Stepwise edits to a nanobody against TsaB

The target is tRNA (adenosine(37)-N6)-threonylcarbamoyltransferase complex dimerization subunit type 1, TsaB, from a Planctomycetota bacterium.

Target sequence: MLLAFESIARTASACLVDAAGREVAFADLAGGEAERGLVSLLDGLIRAHGLPTELAVAAGPGSFTGLRIGVVAARTLGWIEHLPVHAVDSLAARAAEAGDGLWWVLISLKRDTTFHGLFRVQGGVVETLQPTVAALDAAAAILHPLTAQAVAIGPALSSKPDLASRWCPGIALGEVAQLTARGVARLARQVPPQAWDKILPAYHQASAPELQRARAAQTQPPNPSQLSP

Starting nanobody, numbered sequentially along the chain: QVQLVETGGGLVQAGGSLRLSCAASGNISRFAAMGWYRQAPGKQRELVAAILSDGDTNYADSVQGRFTISRDNAKNAVYLQMNSLTPEDTAVYFCNAAAAFEPFSEEPYQYWGQGTQVTVSS

Predicted starting complex, target first:
Amino acid sequence: MLLAFESIARTASACLVDAAGREVAFADLAGGEAERGLVSLLDGLIRAHGLPTELAVAAGPGSFTGLRIGVVAARTLGWIEHLPVHAVDSLAARAAEAGDGLWWVLISLKRDTTFHGLFRVQGGVVETLQPTVAALDAAAAILHPLTAQAVAIGPALSSKPDLASRWCPGIALGEVAQLTARGVARLARQVPPQAWDKILPAYHQASAPELQRARAAQTQPPNPSQLSP
Amino acid sequence: QVQLVETGGGLVQAGGSLRLSCAASGNISRFAAMGWYRQAPGKQRELVAAILSDGDTNYADSVQGRFTISRDNAKNAVYLQMNSLTPEDTAVYFCNAAAAFEPFSEEPYQYWGQGTQVTVSS
Repeated sequence: MLLAFESIARTASACLVDAAGREVAFADLAGGEAERGLVSLLDGLIRAHGLPTELAVAAGPGSFTGLRIGVVAARTLGWIEHLPVHAVDSLAARAAEAGDGLWWVLISLKRDTTFHGLFRVQGGVVETLQPTVAALDAAAAILHPLTAQAVAIGPALSSKPDLASRWCPGIALGEVAQLTARGVARLARQVPPQAWDKILPAYHQASAPELQRARAAQTQPPNPSQLSP
Repeated sequence: QVQLVETGGGLVQAGGSLRLSCAASGNISRFAAMGWYRQAPGKQRELVAAILSDGDTNYADSVQGRFTISRDNAKNAVYLQMNSLTPEDTAVYFCNAAAAFEPFSEEPYQYWGQGTQVTVSS
């Protein structure tokens, strides 16, 4: 059995699937916070259904705190139980959860920056047409030529309701729902697993302020007032 | 730490051509997209042309058919061939690179050059 989980925002979910990919169980925190509930959520599924043979985690994009919690859980369980870990992209997993189609996934986790990617799902198999990238909301985003034929999905449609149409005029708008562990489970076995000690060994050592400063400095374009015409 | 440096800007007469180059200090094959933005005085920065990691290209309507973006992975460079220039093309042109998201990476998501001036006289 594969145990998939995500904590890419403030809450979390977990999904247990069998060797054929059929859902055995699903649990979420029902609005509870990932920091306080993820470990108990996973423990509850393991006590009810036994130990998994594989793990899968959404490795981002996501909130810094939420991703840290999920990564620590995946590394700890992988270490203790000697389990392989499938670390999956959050946007590709969200596309997998949506089912077959051409999906332009938008997830916003910062005020001025939105992550987006373009994925084709066919027979449950996810093809990445445009890898996940961050773009500044105020700037025109670089889009794959097929984006205009896609359906935009993801929570940025709710939190930034005009953004997708501004970046891609006339784009069809679909579901606003956030990724759950179901999407992680559906994508997991399409991504090669890693040993627990291969999951970004420096991630837990980097200070949160240093990571936040680095990301902020690199996502803002030069100030227009400093440019000469 | 990748740096982007634009060259090839300058003064050109209307109807003329210029070729902009963007040299990267590192391997550009890791980028999901690279492109050119421009900003004229008093205007917002706009996307001009982009090239994706699979080689697909995208252009602003105002430059379609006149500008061509290309990439040379061996030289770690992206080019913008600008033909049939008009005074409305006068702007500072910026190279941009968007890194594909990699789990647990501390690398920046985007890189910007400092810009190169293009001036089209009538």

All structures and outcomes here are computed by a structural model, so the effects are plausible but have not been checked by experiment.

Step 1. Ser105Tyr and Tyr109Trp, both in CDR3, rank far lower than the starting design, which remains the current lead. The binder's Ser105 has no steady contact, while its Tyr109 rests against target Phe115 and Ala134. The variant has no reliable placement on the target. Both edits add bulk, so crowding is possible, but neither can be singled out.

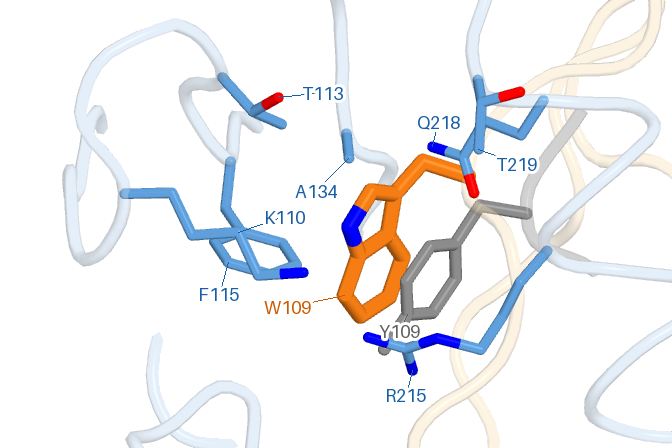
Tyr109Trp near target Phe115, Ala134 and Arg215, with the old side chain gray, the new one orange and target residues blue. Here and below, any dashes link polar atoms that lie close in one sampled model; the discussion ignores those that don't recur across predictions.

Step 2. Ala32Ile in CDR1 sends the design far lower in rank. The alanine's methyl group sits against target Pro131, and with isoleucine the model cannot settle on a binding mode. Both side chains are nonpolar, which suggests a problem of space: a branched residue may not fit where a methyl does.

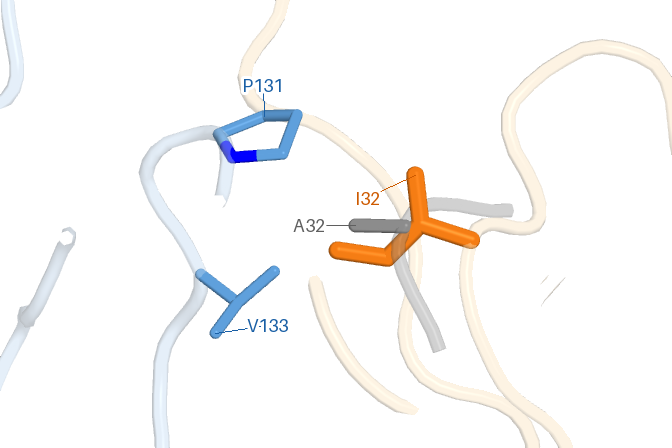
Ala32Ile beside target Pro131 and Val133.

Step 3. With Asp54Lys in CDR2 and Phe104Pro in CDR3, the design ranks far below the current lead. The binder's Asp54 only grazes target His144, but its Phe104 lies against a nonpolar patch of target Ala59, Val71, Ala87, Ile199 and Leu200. No dependable complex emerges. Proline removes the aromatic ring and constrains the loop, a likely cost, though the charge reversal at 54 could contribute.

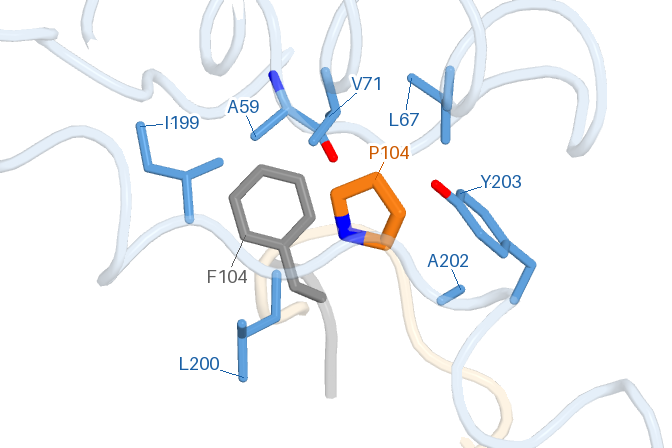
Phe104Pro near target Ala59, Val71, Ile199 and Leu200.

Step 4. Asp54Ser alone leaves the ranking about level, and the current lead stays. The aspartate's faint touch on target His144 gives way to no steady contact at all. The negative charge at this CDR2 position therefore appears dispensable.

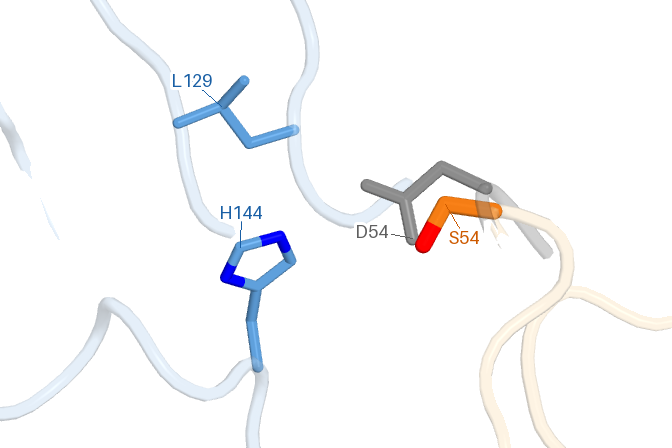
Asp54Ser near target Leu129 and His144.

Step 5. The CDR3 pair Phe101Leu and Pro103Gly ranks far lower. The binder's Phe101 nestles against target Ala59, Gly60, Pro61 and Thr132 and forms a backbone-to-backbone hydrogen bond with Thr132, while its Pro103 touches target Ala59. The variant's position is uncertain. Leucine lacks the flat ring and glycine loosens the loop, and either could unseat this segment.

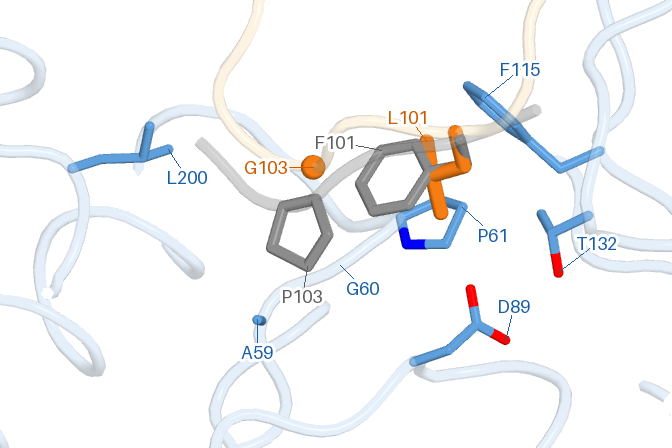
Phe101Leu and Pro103Gly, overlaid on the current lead's pose, near target Ala59, Pro61 and Thr132.

Step 6. Combining Ala50Leu in CDR2 with Phe101Ser in CDR3 also gives a far lower rank. The binder's Ala50 meets target Ile142, which its framework residues Tyr37 and Leu47 already contact. The model finds no convincing fit for the variant. Leucine might overfill that shared space, and serine would leave the ring's site by target Pro61 largely empty.

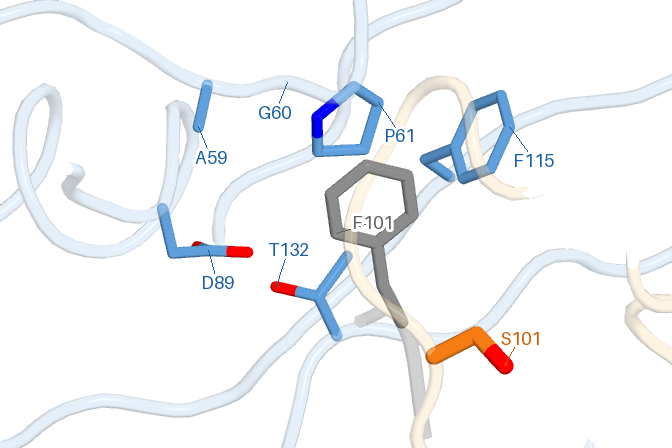
Phe101Ser, overlaid on the current lead's pose, near target Gly60, Pro61 and Thr132.

Step 7. Ala32Lys and Gly35Tyr, both in CDR1, fall far lower than the current lead. The original alanine touches target Pro131 and the glycine just brushes target Ile142, whereas the variant cannot be placed with confidence. Two tiny residues become large ones, which fits the crowding suspected in step 2 without showing which edit matters.

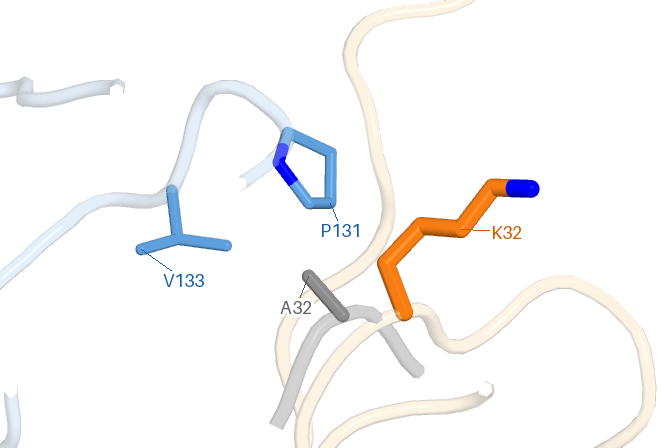
Ala32Lys beside target Pro131 and Val133.

Step 8. A far lower rank follows from Asp54Trp in CDR2 with Phe101Gln in CDR3. No trustworthy arrangement replaces the old contacts, the aspartate's marginal one with target His144 and the phenylalanine's around target Pro61. A polar amide seems a poor substitute for that ring, although position 54's tolerance of serine does not clear the much larger tryptophan.

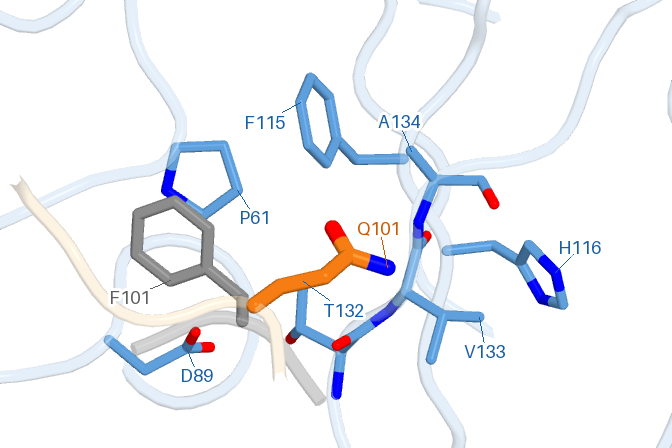
Phe101Gln, overlaid on the current lead's pose, near target Pro61, Phe115 and Thr132.

Step 9. Phe104Leu in CDR3 ranks lower, though less drastically. Where the ring sits firmly on the patch around target Val71 and Leu200, leucine only skims target Ala59, Val71, Leu200, Pro201 and Ala202. Being hydrophobic is apparently not enough here: the broader ring seems to reach surface that the smaller side chain cannot cover.

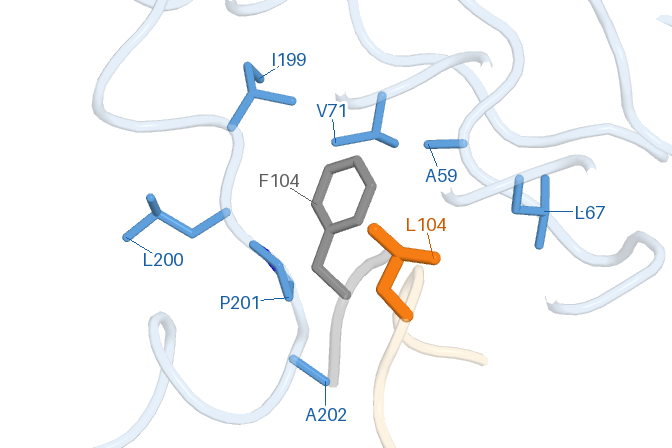
Phe104Leu near target Ala59, Val71, Leu200 and Pro201.

Step 10. Ala32Asn in CDR1, paired with Phe101Leu in CDR3, ranks far lower. The original residues contact neighbors on the target, Pro131 and Thr132 respectively, and the variant has no well-defined binding mode. Asparagine adds size and polarity to a seemingly tight spot, while leucine again removes the ring. Their effects cannot be separated.

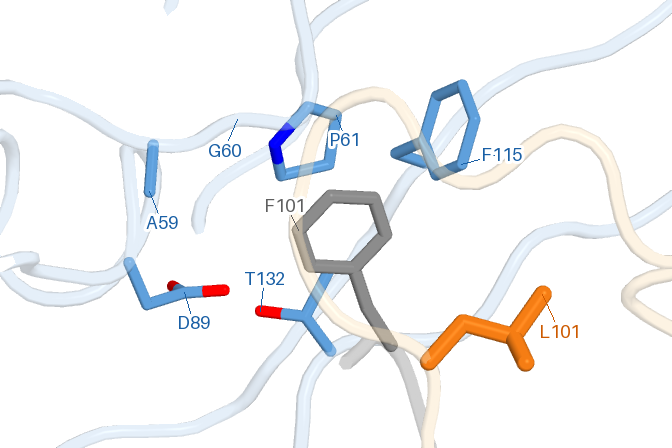
Phe101Leu, overlaid on the current lead's pose, near target Gly60, Pro61 and Thr132.

Step 11. Making Phe101Asn and Tyr109Thr together in CDR3 puts the design far lower. The original rings cover the target around Pro61 and at Phe115 and Ala134, and the variant yields no credible complex. Short polar side chains probably bury too little of these largely nonpolar surfaces, though the share of each edit is unknown.

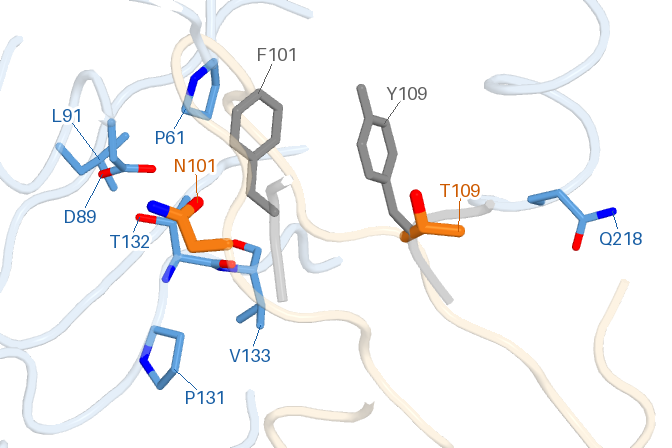
Phe101Asn and Tyr109Thr, overlaid on the current lead's pose, near target Pro61, Thr132 and Gln218.

Step 12. Leu52Phe in CDR2 ranks higher and becomes the current lead. Leucine meets only target His144, whereas phenylalanine spreads across target Gln130, Ile142, Leu143, His144 and Pro145, plausibly filling unused space. The nanobody also shifts. Its framework Gln39 reaches target Pro224, its Arg45 hydrogen-bonds to the backbone of target Pro222, and its Phe104 trades target Ala59 for Leu67. The binder's Ala33 and Ala100 lose touch with target Ile142 and Pro131, respectively. The gain may reflect this resettling as well as the ring itself.

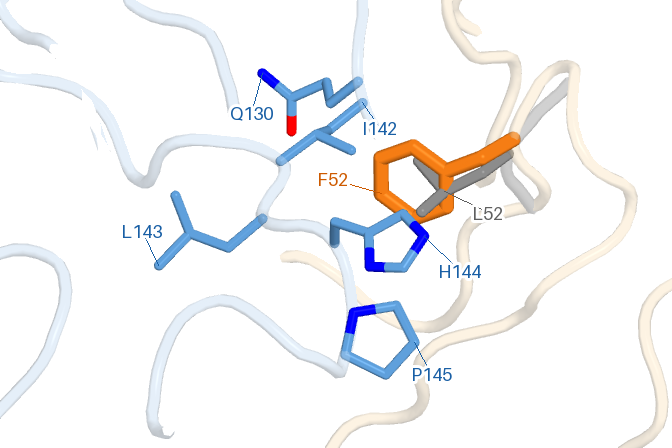
Leu52Phe against target Gln130, Ile142, His144 and Pro145.

Step 13. Asp56Pro in CDR2 and Phe101Tyr in CDR3 together rank higher, and both join Leu52Phe in the current lead. Proline gives up the aspartate's hydrogen bond to target His144 but still lies against His144 and Pro145. Tyrosine keeps the phenylalanine's contacts with target Gly60, Pro61, Phe115 and Thr132, including the backbone hydrogen bond. These contacts do not explain the gain. Proline may stiffen CDR2, but neither edit is tested alone.

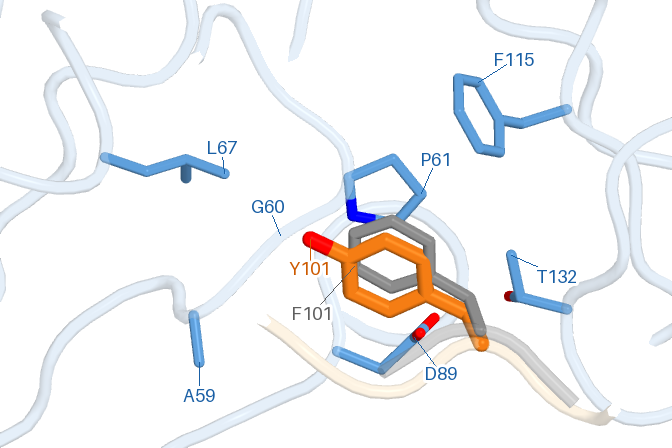
Phe101Tyr near target Gly60, Pro61, Phe115 and Thr132.

Step 14. Thr57Asn in CDR2 with Pro108Asp in CDR3 drops the design far lower. Position 57 grazes target Pro145 either way, but the proline's contact with target Gln218 disappears, and the aspartate finds no steady partner. The nanobody moves, gaining contacts with target Ile142, Phe64 and Ala135 while its Gln39 and Arg45 release target Pro221, Pro222 and Pro224. Losing proline's rigidity is a reasonable suspect, though that edit is not isolated.

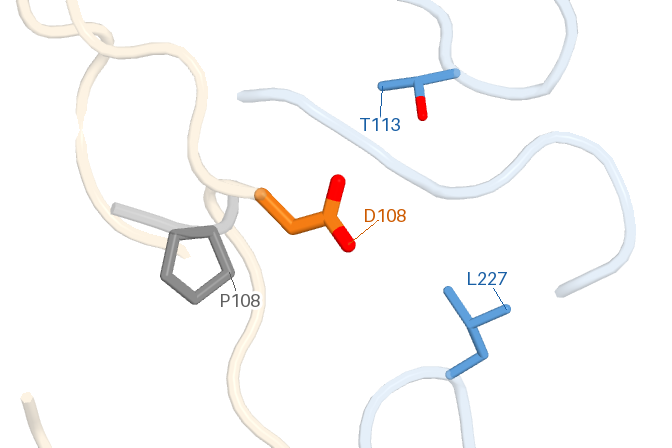
Pro108Asp near target Thr113 and Leu227, with the earlier binder laid onto the new pose.

Step 15. Ser105Asn in CDR3 ranks far lower on its own. The serine's backbone hydrogen-bonds to target Arg215, while asparagine makes no steady contact. Hydrogen bonds from the binder's Tyr109 and Trp112 to target Thr219 vanish too. Since asparagine has the same backbone groups, the effect is probably indirect, with the larger side chain disturbing how the loop meets this helix.

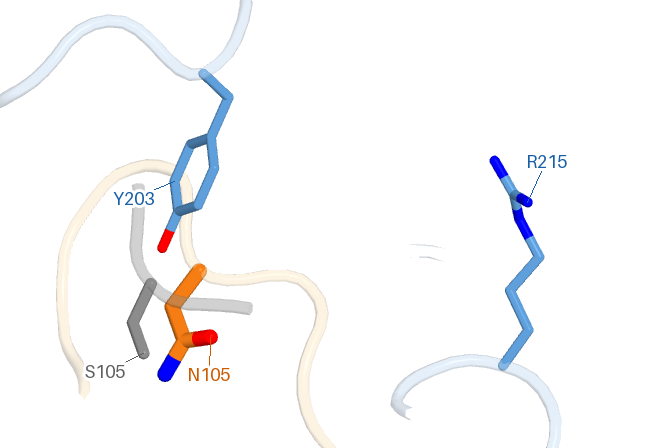
Ser105Asn near target Tyr203 and Arg215.

Step 16. Ala98Gln and Ala99Leu in CDR3 lift the design higher and are carried into the current lead. Position 98 exchanges target Val133 for Ile142, perhaps through glutamine's longer reach, while position 99 stays in only faint contact with target Thr132 and Val133. The binder's Ala100 regains target Pro131, and its Phe104 loses target Arg68 and Pro201. The pair may reseat the base of the loop, but the contacts give no clear explanation and the credit cannot be divided.

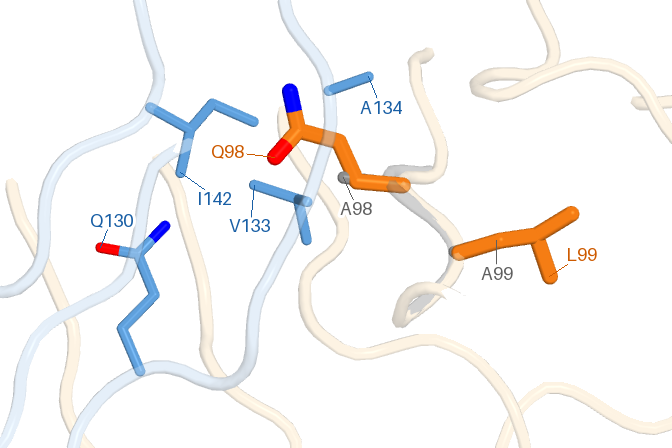
Ala98Gln and Ala99Leu near target Gln130, Val133 and Ile142.

The best design overall carries Leu52Phe, Asp56Pro, Ala98Gln, Ala99Leu and Phe101Tyr. It ranks far higher than the start, and its interface is predicted with confidence.

Final sequence: QVQLVETGGGLVQAGGSLRLSCAASGNISRFAAMGWYRQAPGKQRELVAAIFSDGPTNYADSVQGRFTISRDNAKNAVYLQMNSLTPEDTAVYFCNAQLAYEPFSEEPYQYWGQGTQVTVSS

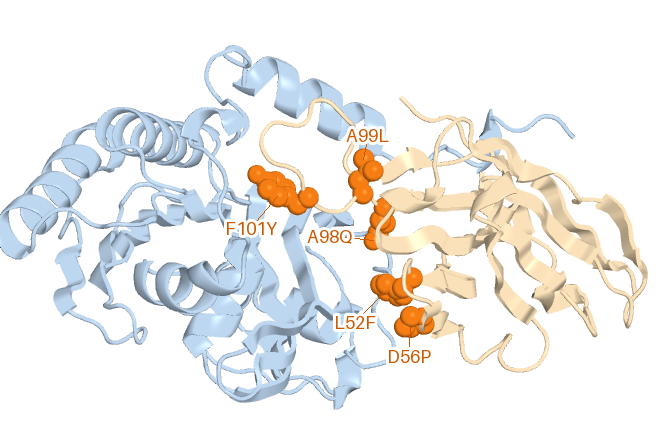
The final complex, with the target pale blue, the binder pale orange and side chains that differ from the start as orange spheres.

Against this target, the predictions favor aromatic rings at key binder positions. Phe52 covers the target loop from Ile142 to Pro145, and phenylalanine or tyrosine at 101 sits by target Pro61 while its backbone bonds to Thr132. Phe104, which ends up against target Phe64 and Leu67, outranks leucine in the starting design. Tyr109 is worth keeping against target Phe115 and Ala134, although it is never changed alone.

Around these rings, the predictions favor small residues at binder positions 32 and 105: alanine against target Pro131, and serine where the backbone meets target Arg215. Pro108 by target Gln218 also seems worth preserving. Pro56, Gln98 and Leu99 are supported only in their tested pairs, and position 54 accepts aspartate or serine. The edits to avoid are those that add bulk at 32 or 105, remove the ring at 104 or, on less direct evidence, put a nonaromatic residue at 101.